Variants of a minibinder against an SRPBCC domain-containing protein

The target is an SRPBCC domain-containing protein from Actinomycetes.

Target sequence: MFPPVRTIEAVTAIAATPRKVWDVLTDFPKYPLWTTYIQRLEGRPVVGSRLKVVLGPPGRRPYVVHAPVLEATPGARLAWAAVIPGAGWLPRAIYTGVHEFVLSAVADGGTRLTHREHFGGLLARLVKEGPRGADEGFTAFNQALKARAESLPTGRR

Starting binder sequence: GYRAQIAAVRAGLRRLLPSLERFVERNPDDGDASNLLAAARQVVEVDEEDDSVDRMNEDELRRRATRLSLNLRTMSTAFAAAVRAVRAQ

Structure prediction before any mutation:
Amino acid sequence: MFPPVRTIEAVTAIAATPRKVWDVLTDFPKYPLWTTYIQRLEGRPVVGSRLKVVLGPPGRRPYVVHAPVLEATPGARLAWAAVIPGAGWLPRAIYTGVHEFVLSAVADGGTRLTHREHFGGLLARLVKEGPRGADEGFTAFNQALKARAESLPTGRR
Amino acid sequence: GYRAQIAAVRAGLRRLLPSLERFVERNPDDGDASNLLAAARQVVEVDEEDDSVDRMNEDELRRRATRLSLNLRTMSTAFAAAVRAVRAQ
């Protein structure tokens, strides 16, 4: 058993309700309209569904991560995990990346978004020293989500 | 020494990436291989941007060489398993 080696976190205030932020966050086909860090996200926000996440870090060729959804609680939390299982003499997961978005209501009707990833496994120790692009990518994604959630018309009747 | 070991492991990592990229391209539905490629790219990126090796003492060099060697062996082992699984089909 390995404790988490590293956590990346970006917290962002959004002037929209948690349900509105959730709807933008989980409308995966619309991601190319508003974010460049997660260029495309395929799958459904349903526990056990396997997502295909196409990441476009700044200055890098995009790459693909496959991750089952761990939690999808509307207006509250979306989480998924990328795992590389052990093989041969490696009997446990050699890498885990648990990615999460936590939406917390604040008093003025807005949302506090906590965007976080927890890294574990044998490979995670070197990732902790990773390029600053990962932190910048989280911040850029949060700002894009904020901008879209705040600009879209709310509600139908 | 450890500097030569680090250089050799870095060369191994640079050879691993193109092979893994081609494998993933030919096997786009293999989620484990795709995740391995993502991790391998991150390991290489971190290592290439770390030029502190020139300033490391002997213990620091030993630890770096050990960790890089384990990461290369770990990723190579996982890649070989993915190749065997496809060829067994």

The structures we discuss are computed, so every effect on binding is a prediction, not a measurement.

1. We begin with the binder mutations R41K, E45L, R67V and M75R. R41 hydrogen-bonds to the backbone of target P62, E45 and R67 form salt bridges with target R60 and E129 respectively, and M75 rests on target L123. Predicted affinity is severely compromised, and the binder has no reliable placement. Removing salt bridges while putting a charge beside a leucine could explain this, though we cannot separate the effects.

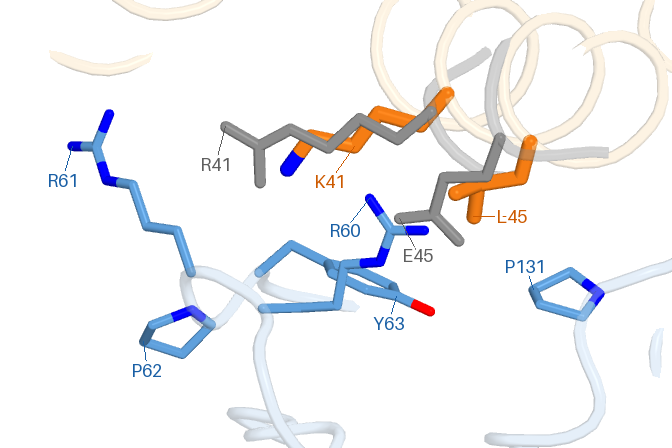
R41K and E45L, overlaid on the earlier pose near target R60, R61 and Y63, with old side chains gray, new ones orange and target residues blue. Here and below, any dashes link polar atoms that lie close in one sampled model; a bond that most other predictions lack is treated as absent in the text.

2. Again from the starting design, we take S34L and E45K. Binder S34 hydrogen-bonds to the backbone of target V64, while E45 pairs with target R60. Binding after these mutations is predicted to be far weaker, with no dependable pose. Leucine has no hydroxyl to offer, and lysine would face a positive arginine, so either may contribute.

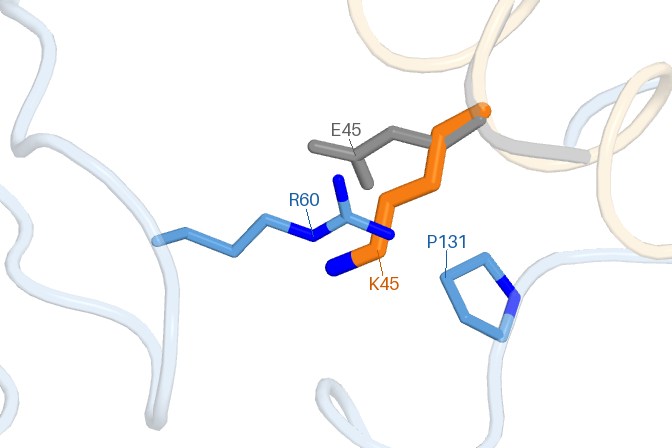
E45K, overlaid on the earlier pose beside target R60 and P131.

3. Next comes V46E alone, where the binder's helix 2 lies against target E129 and G130. This variant is predicted to engage the target more strongly than the starting design, and it becomes the running best. The glutamate forms a salt bridge with target R125 and a hydrogen bond to the backbone of target R132. Those gains apparently outweigh the like charge of target E129 nearby and a lost contact between binder R73 and target W89.

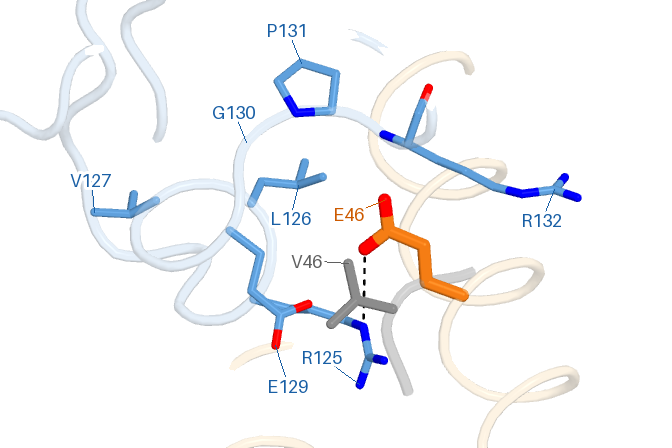
V46E among target R125, E129 and R132.

4. Now consider D32I, Q42Y, R67D and N71W. Binder D32 touches target P85, and Q42 touches target Y63, L126 and P131. On helix 4, R67 sits by target R125, and N71 hydrogen-bonds to the backbone of target A124. Computed affinity is compromised. The tyrosine and tryptophan both reach target L123 and the aspartate pairs with R125, but the isoleucine finds no lasting partner. Binder T74 and T77 also lose their respective contacts with target L123 and L90, so the new packing may come at the expense of the old.

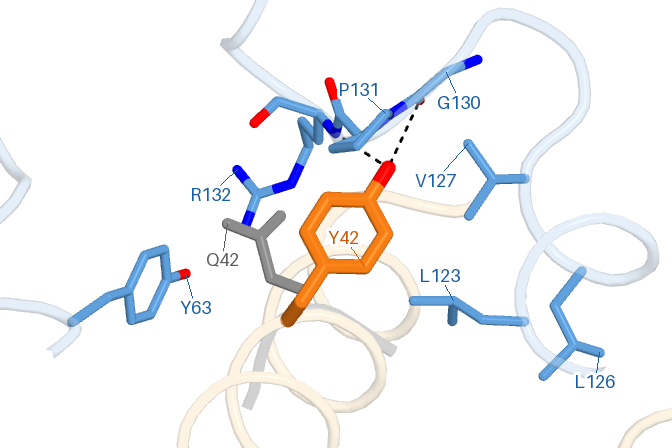
Q42Y with target Y63, L123, V127 and P131.

5. This variant combines G31P, E46D, T74V and T77F. Binder G31 grazes target H66, E46 pairs with target R125, and the threonines lie on the hydrophobic patch around target L90. Modelled binding is far weaker, and no clear pose emerges. A shorter acid might miss its partner, proline might strain helix 2, or phenylalanine might crowd the patch.

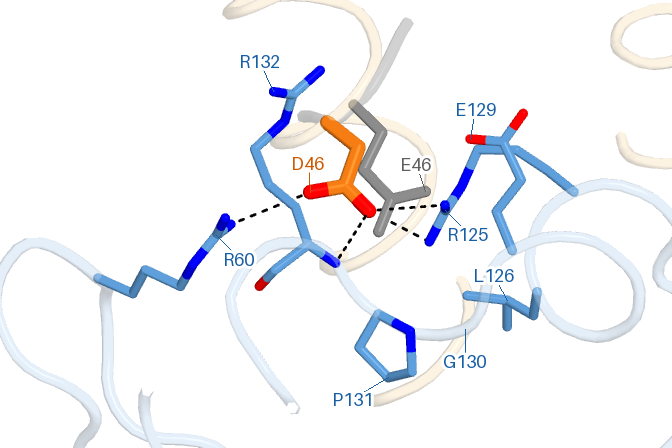
E46D with target R125, E129 and R132.

6. We turn to A38L and N71D. Binder A38 sits against target Y63, and N71 bonds to the backbone of target A124. The variant is expected to engage far less strongly than the running best, and its placement is uncertain. Leucine may be too large for the space, while aspartate cannot donate a hydrogen bond as asparagine can.

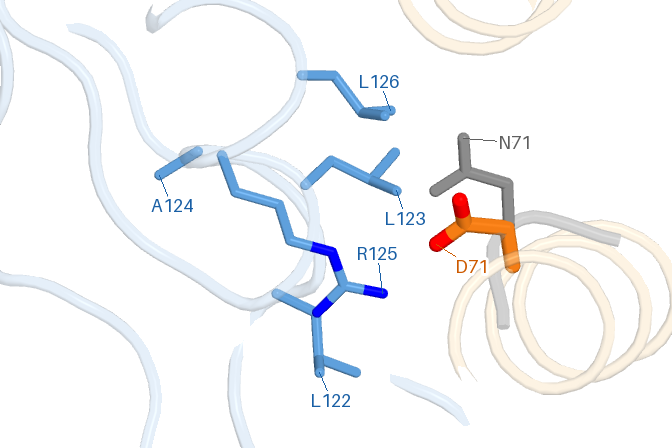
N71D beside target L123, A124 and R125.

7. Here we have D50E and A78P. D50, in a binder loop, forms a salt bridge with target R125, while A78 only brushes target P85, L90 and I94. Predicted affinity drops sharply, with no trustworthy pose. Proline disrupting helix 4 is a plausible cause, although the longer acid is not tested separately.

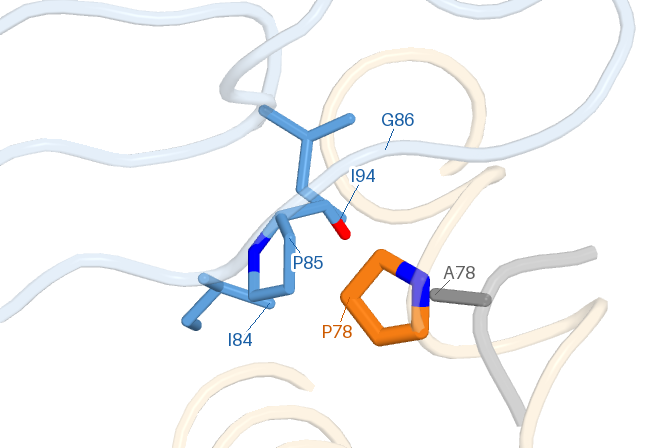
A78P, overlaid on the earlier pose near target I84, P85 and I94.

8. Our next mutations are A39F, Q42H, E46V and E49D, all on helix 2. Binder A39 scarcely reaches target I84, L123 and L126, and Q42 lies against target Y63, L126 and P131. E46 and E49 pair with target R125 and R132 respectively. Binding is predicted to be far stronger, making this the running best. The phenylalanine nestles among target I84, Y95, L123 and V127, and the histidine hydrogen-bonds to the backbone of target E129 and G130. The valine meets target K128 and E129, while the aspartate keeps the bridge to R132. Filling a hydrophobic hollow and securing the loop probably both help. Notice that this undoes V46E, so that glutamate is dispensable here, though valine need not be the better residue.

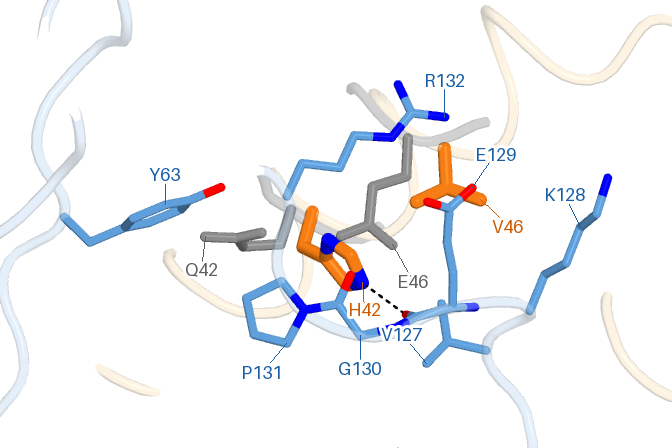
Q42H and E46V with target Y63 and the loop from V127 to R132.

9. From there we try H42Q alone. Binder H42 lies along target V127, E129, G130 and P131, bonding to the loop's backbone. In the model, this variant engages less strongly than the running best. Glutamine touches target Y63 and P131 without making those bonds, and binder V46 loses target K128. Contacts return elsewhere, including binder E45 with target Y63, but the histidine's hold on the loop seems to be worth more.

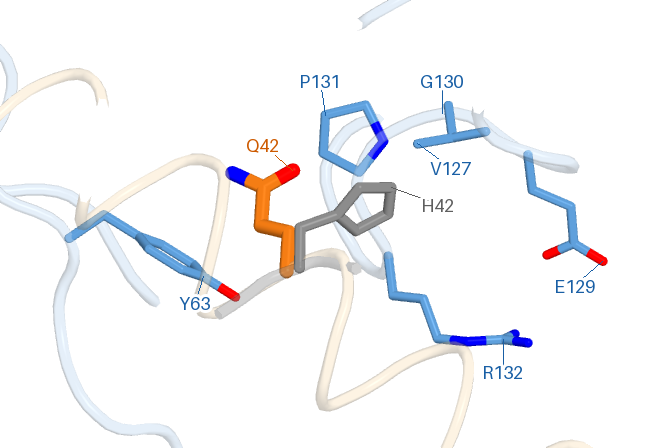
H42Q with target Y63, E129, G130 and P131.

10. Now take D47E and N71L. Binder D47 has no consistent target partner, and N71 rests against target L126. Predicted affinity is improved, and both mutations enter the running best. Position 47 still makes no steady contact, while the leucine stays on L126. Binder E45 gains a salt bridge to target R132, R67 bonds to the backbone of target L126, and L70 reaches target W89, although H42 loses target V127. A better hydrophobic match at position 71 is the likelier explanation, but neither mutation is tested alone.

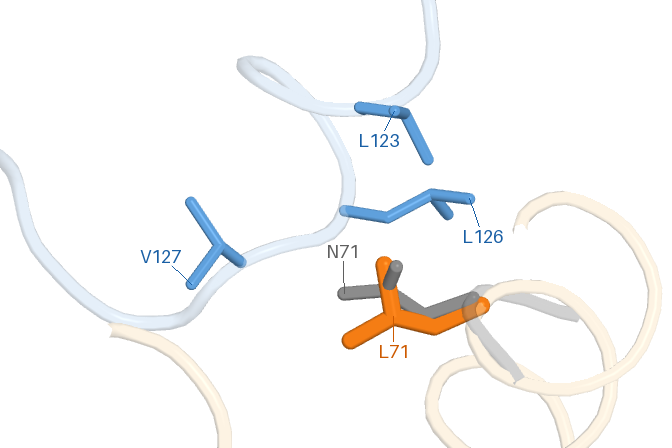
N71L beside target L123, L126 and V127.

11. Next is N35D. Binder N35 hydrogen-bonds to the backbone of target H66 and V83. Binding after N35D is computed to be far weaker, and the binder cannot be placed with confidence. Aspartate has nearly the same shape, so chemistry is the probable cause: it removes the amide's hydrogen-bond donor and brings a negative charge up to the target backbone.

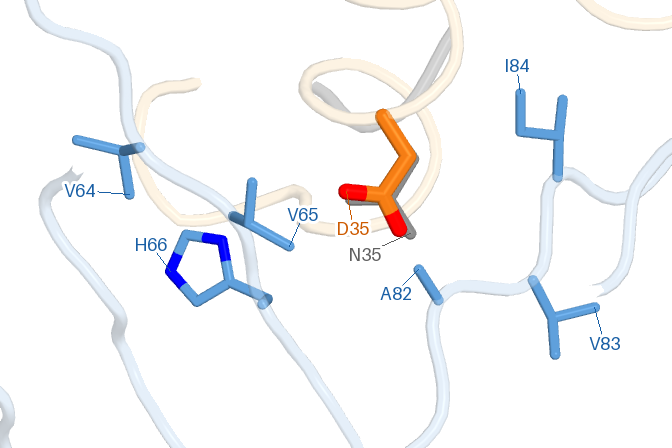
N35D with target H66, V83 and I84.

12. We then pair N35E with E45A. Binder N35 makes those same backbone bonds, and E45 bridges target R60 and R132. The variant is predicted to engage far less strongly than the running best, without a settled pose. Glutamate, like aspartate, lacks the donor, and alanine cannot form salt bridges, so both losses may matter.

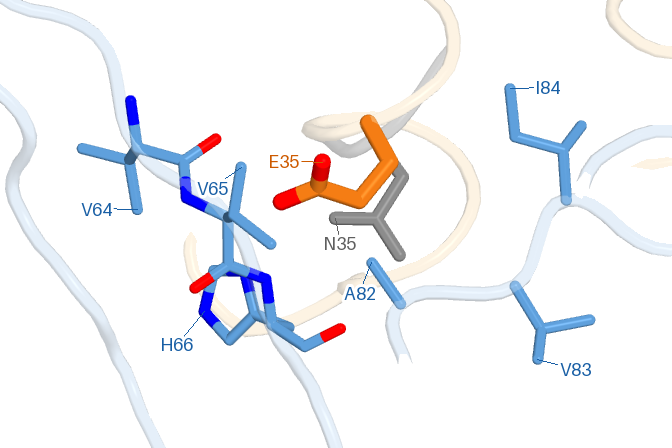
N35E, overlaid on the earlier pose near target H66 and V83.

13. Consider V46F and L70V. Binder V46 touches target K128 and E129, while L70 spans target W89 and L126. Modelled affinity is compromised. The phenylalanine keeps only E129, and the new valine only L126. Binder E45 also loses target R132, and D50 no longer lies against target K128. Extra bulk may disturb the target loop, while the shorter side chain at position 70 seems unable to reach the tryptophan.

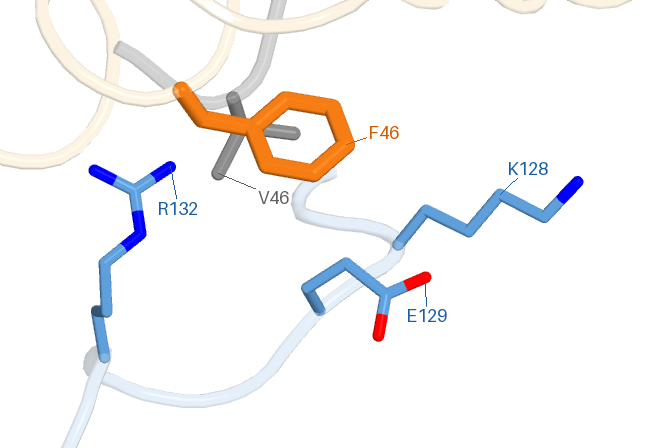
V46F with target K128, E129 and R132.

14. Here the only mutation is S34N, at the binder serine that bonds to the backbone of target V64. Predicted binding is about the same, so the running best stands. Asparagine gives up that bond and leans on target H66. Either the bond contributes little or the new contact makes up for it.

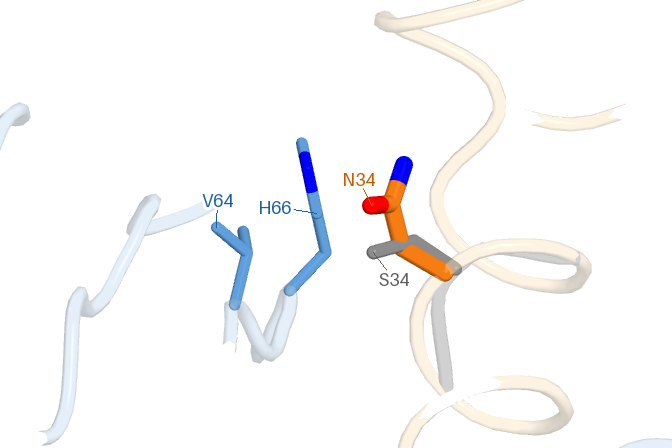
S34N with target V64 and H66.

15. With N35Y, we replace the binder amide that bonds to the backbone of target H66 and V83. This variant is expected to engage far less strongly than the running best, and it yields no credible pose. Tyrosine can donate a hydrogen bond, but from the end of a bulky ring. Together with N35D, this suggests that the site needs both asparagine's size and its bonding pattern.

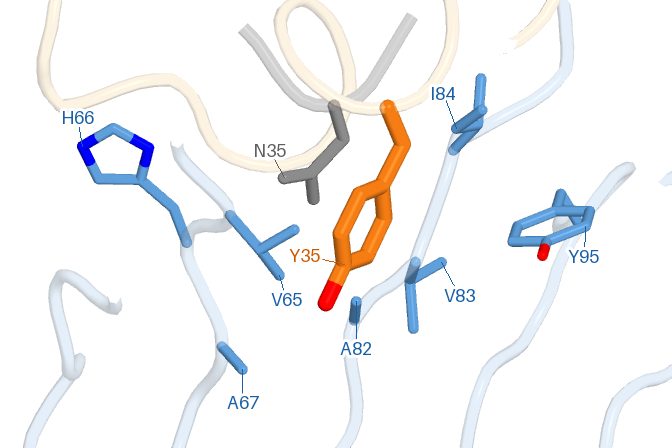
N35Y, overlaid on the earlier pose near target H66, V83 and Y95.

16. We move to G31Y, where the binder's glycine just skims target R50 and H66. Computed affinity is essentially unaltered, and the mutation is not carried forward. The ring settles against both residues, while binder H42 loses its packing against target E129. Added contact at this edge appears to bring no net benefit.

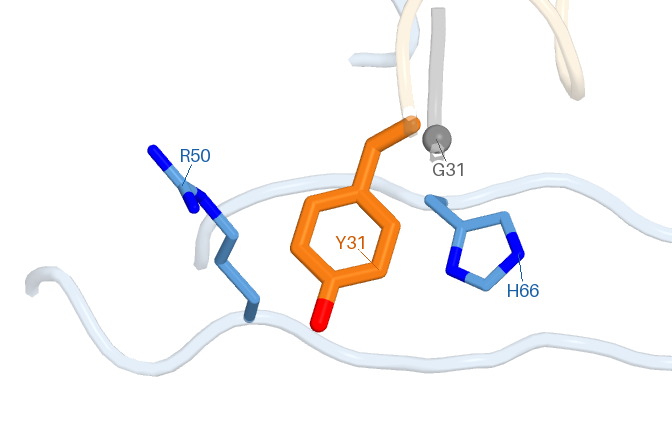
G31Y with target R50 and H66.

17. This variant carries L36K, V46T, R64I and L71P. Binder L36 touches target I84, V46 touches target K128 and E129, R64 sits near the like charge of target K128, and L71 meets target L126. Binding is predicted to be far weaker, with no reliable arrangement of the complex. Proline within helix 4 and lysine against a hydrophobic surface are reasonable suspects, though neither is isolated.

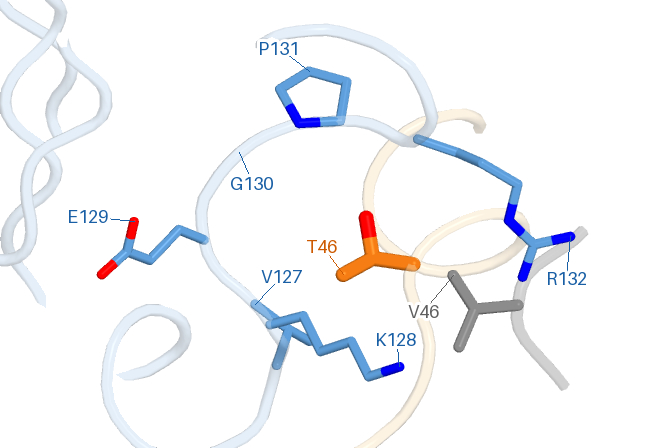
V46T beside target K128, E129 and G130.

18. Now we combine H42L and V46W. Binder H42 bonds to the backbone of target E129 and G130, and V46 lies against target K128 and E129. The modelled variant engages far less strongly than the running best. Leucine contacts target Y63 instead, and tryptophan lies on target V127 and P131. Binder E45 loses target R132, and D50 loses its packing on target K128. This echoes the variants containing H42Q and V46F, suggesting that lost hydrogen bonds and added bulk both unsettle the fit to this loop.

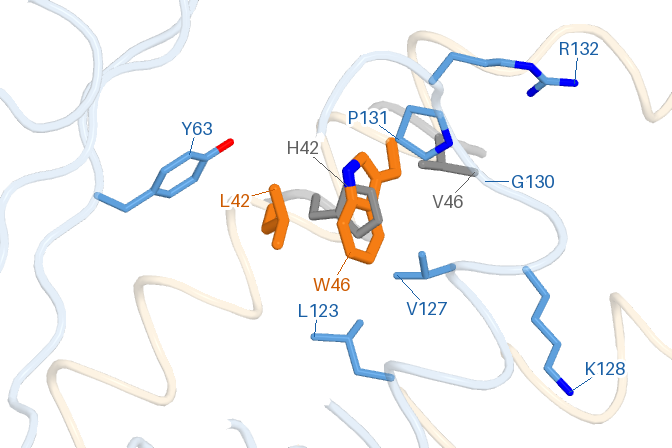
H42L and V46W with target Y63, V127 and P131.

The overall best is variant 10, which is predicted to bind far more strongly than the starting design and has a confidently modelled interface. It differs from the start by A39F, Q42H, D47E, E49D and N71L.

Final binder sequence: GYRAQIAAVRAGLRRLLPSLERFVERNPDDGDASNLLAFARHVVEVEEDDDSVDRMNEDELRRRATRLSLLLRTMSTAFAAAVRAVRAQ

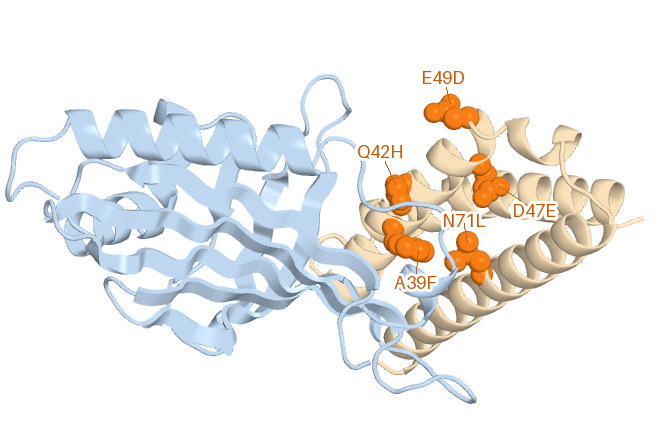
The whole final complex, with the target pale blue, the binder pale orange and the side chains that differ from the start as orange spheres.

So what does this target want from a binder? On helix 2, the predictions favor side chains that hydrogen-bond to the target's backbone: asparagine at position 35 for target H66 and V83, and histidine at 42 for target E129 and G130. Single mutations support both. They also favor hydrophobic packing, with phenylalanine at binder position 39 among target I84, Y95, L123 and V127, and leucines at binder positions 70 and 71 against target L126, though that evidence comes from combined mutations. Around this core, the favored design keeps acids at binder positions 45, 49 and 50, facing target R60, R132 and K128.

At binder position 46, valine and glutamate each appear in an improved design, whereas variants with aromatic rings there are predicted to do worse. Binder positions 31 and 34 tolerate tyrosine and asparagine respectively, without gain. The predictions argue against replacing binder N35 or H42 and, less directly, against removing the acid at 45, placing charges against the target's hydrophobic surface, or putting proline into either contact helix.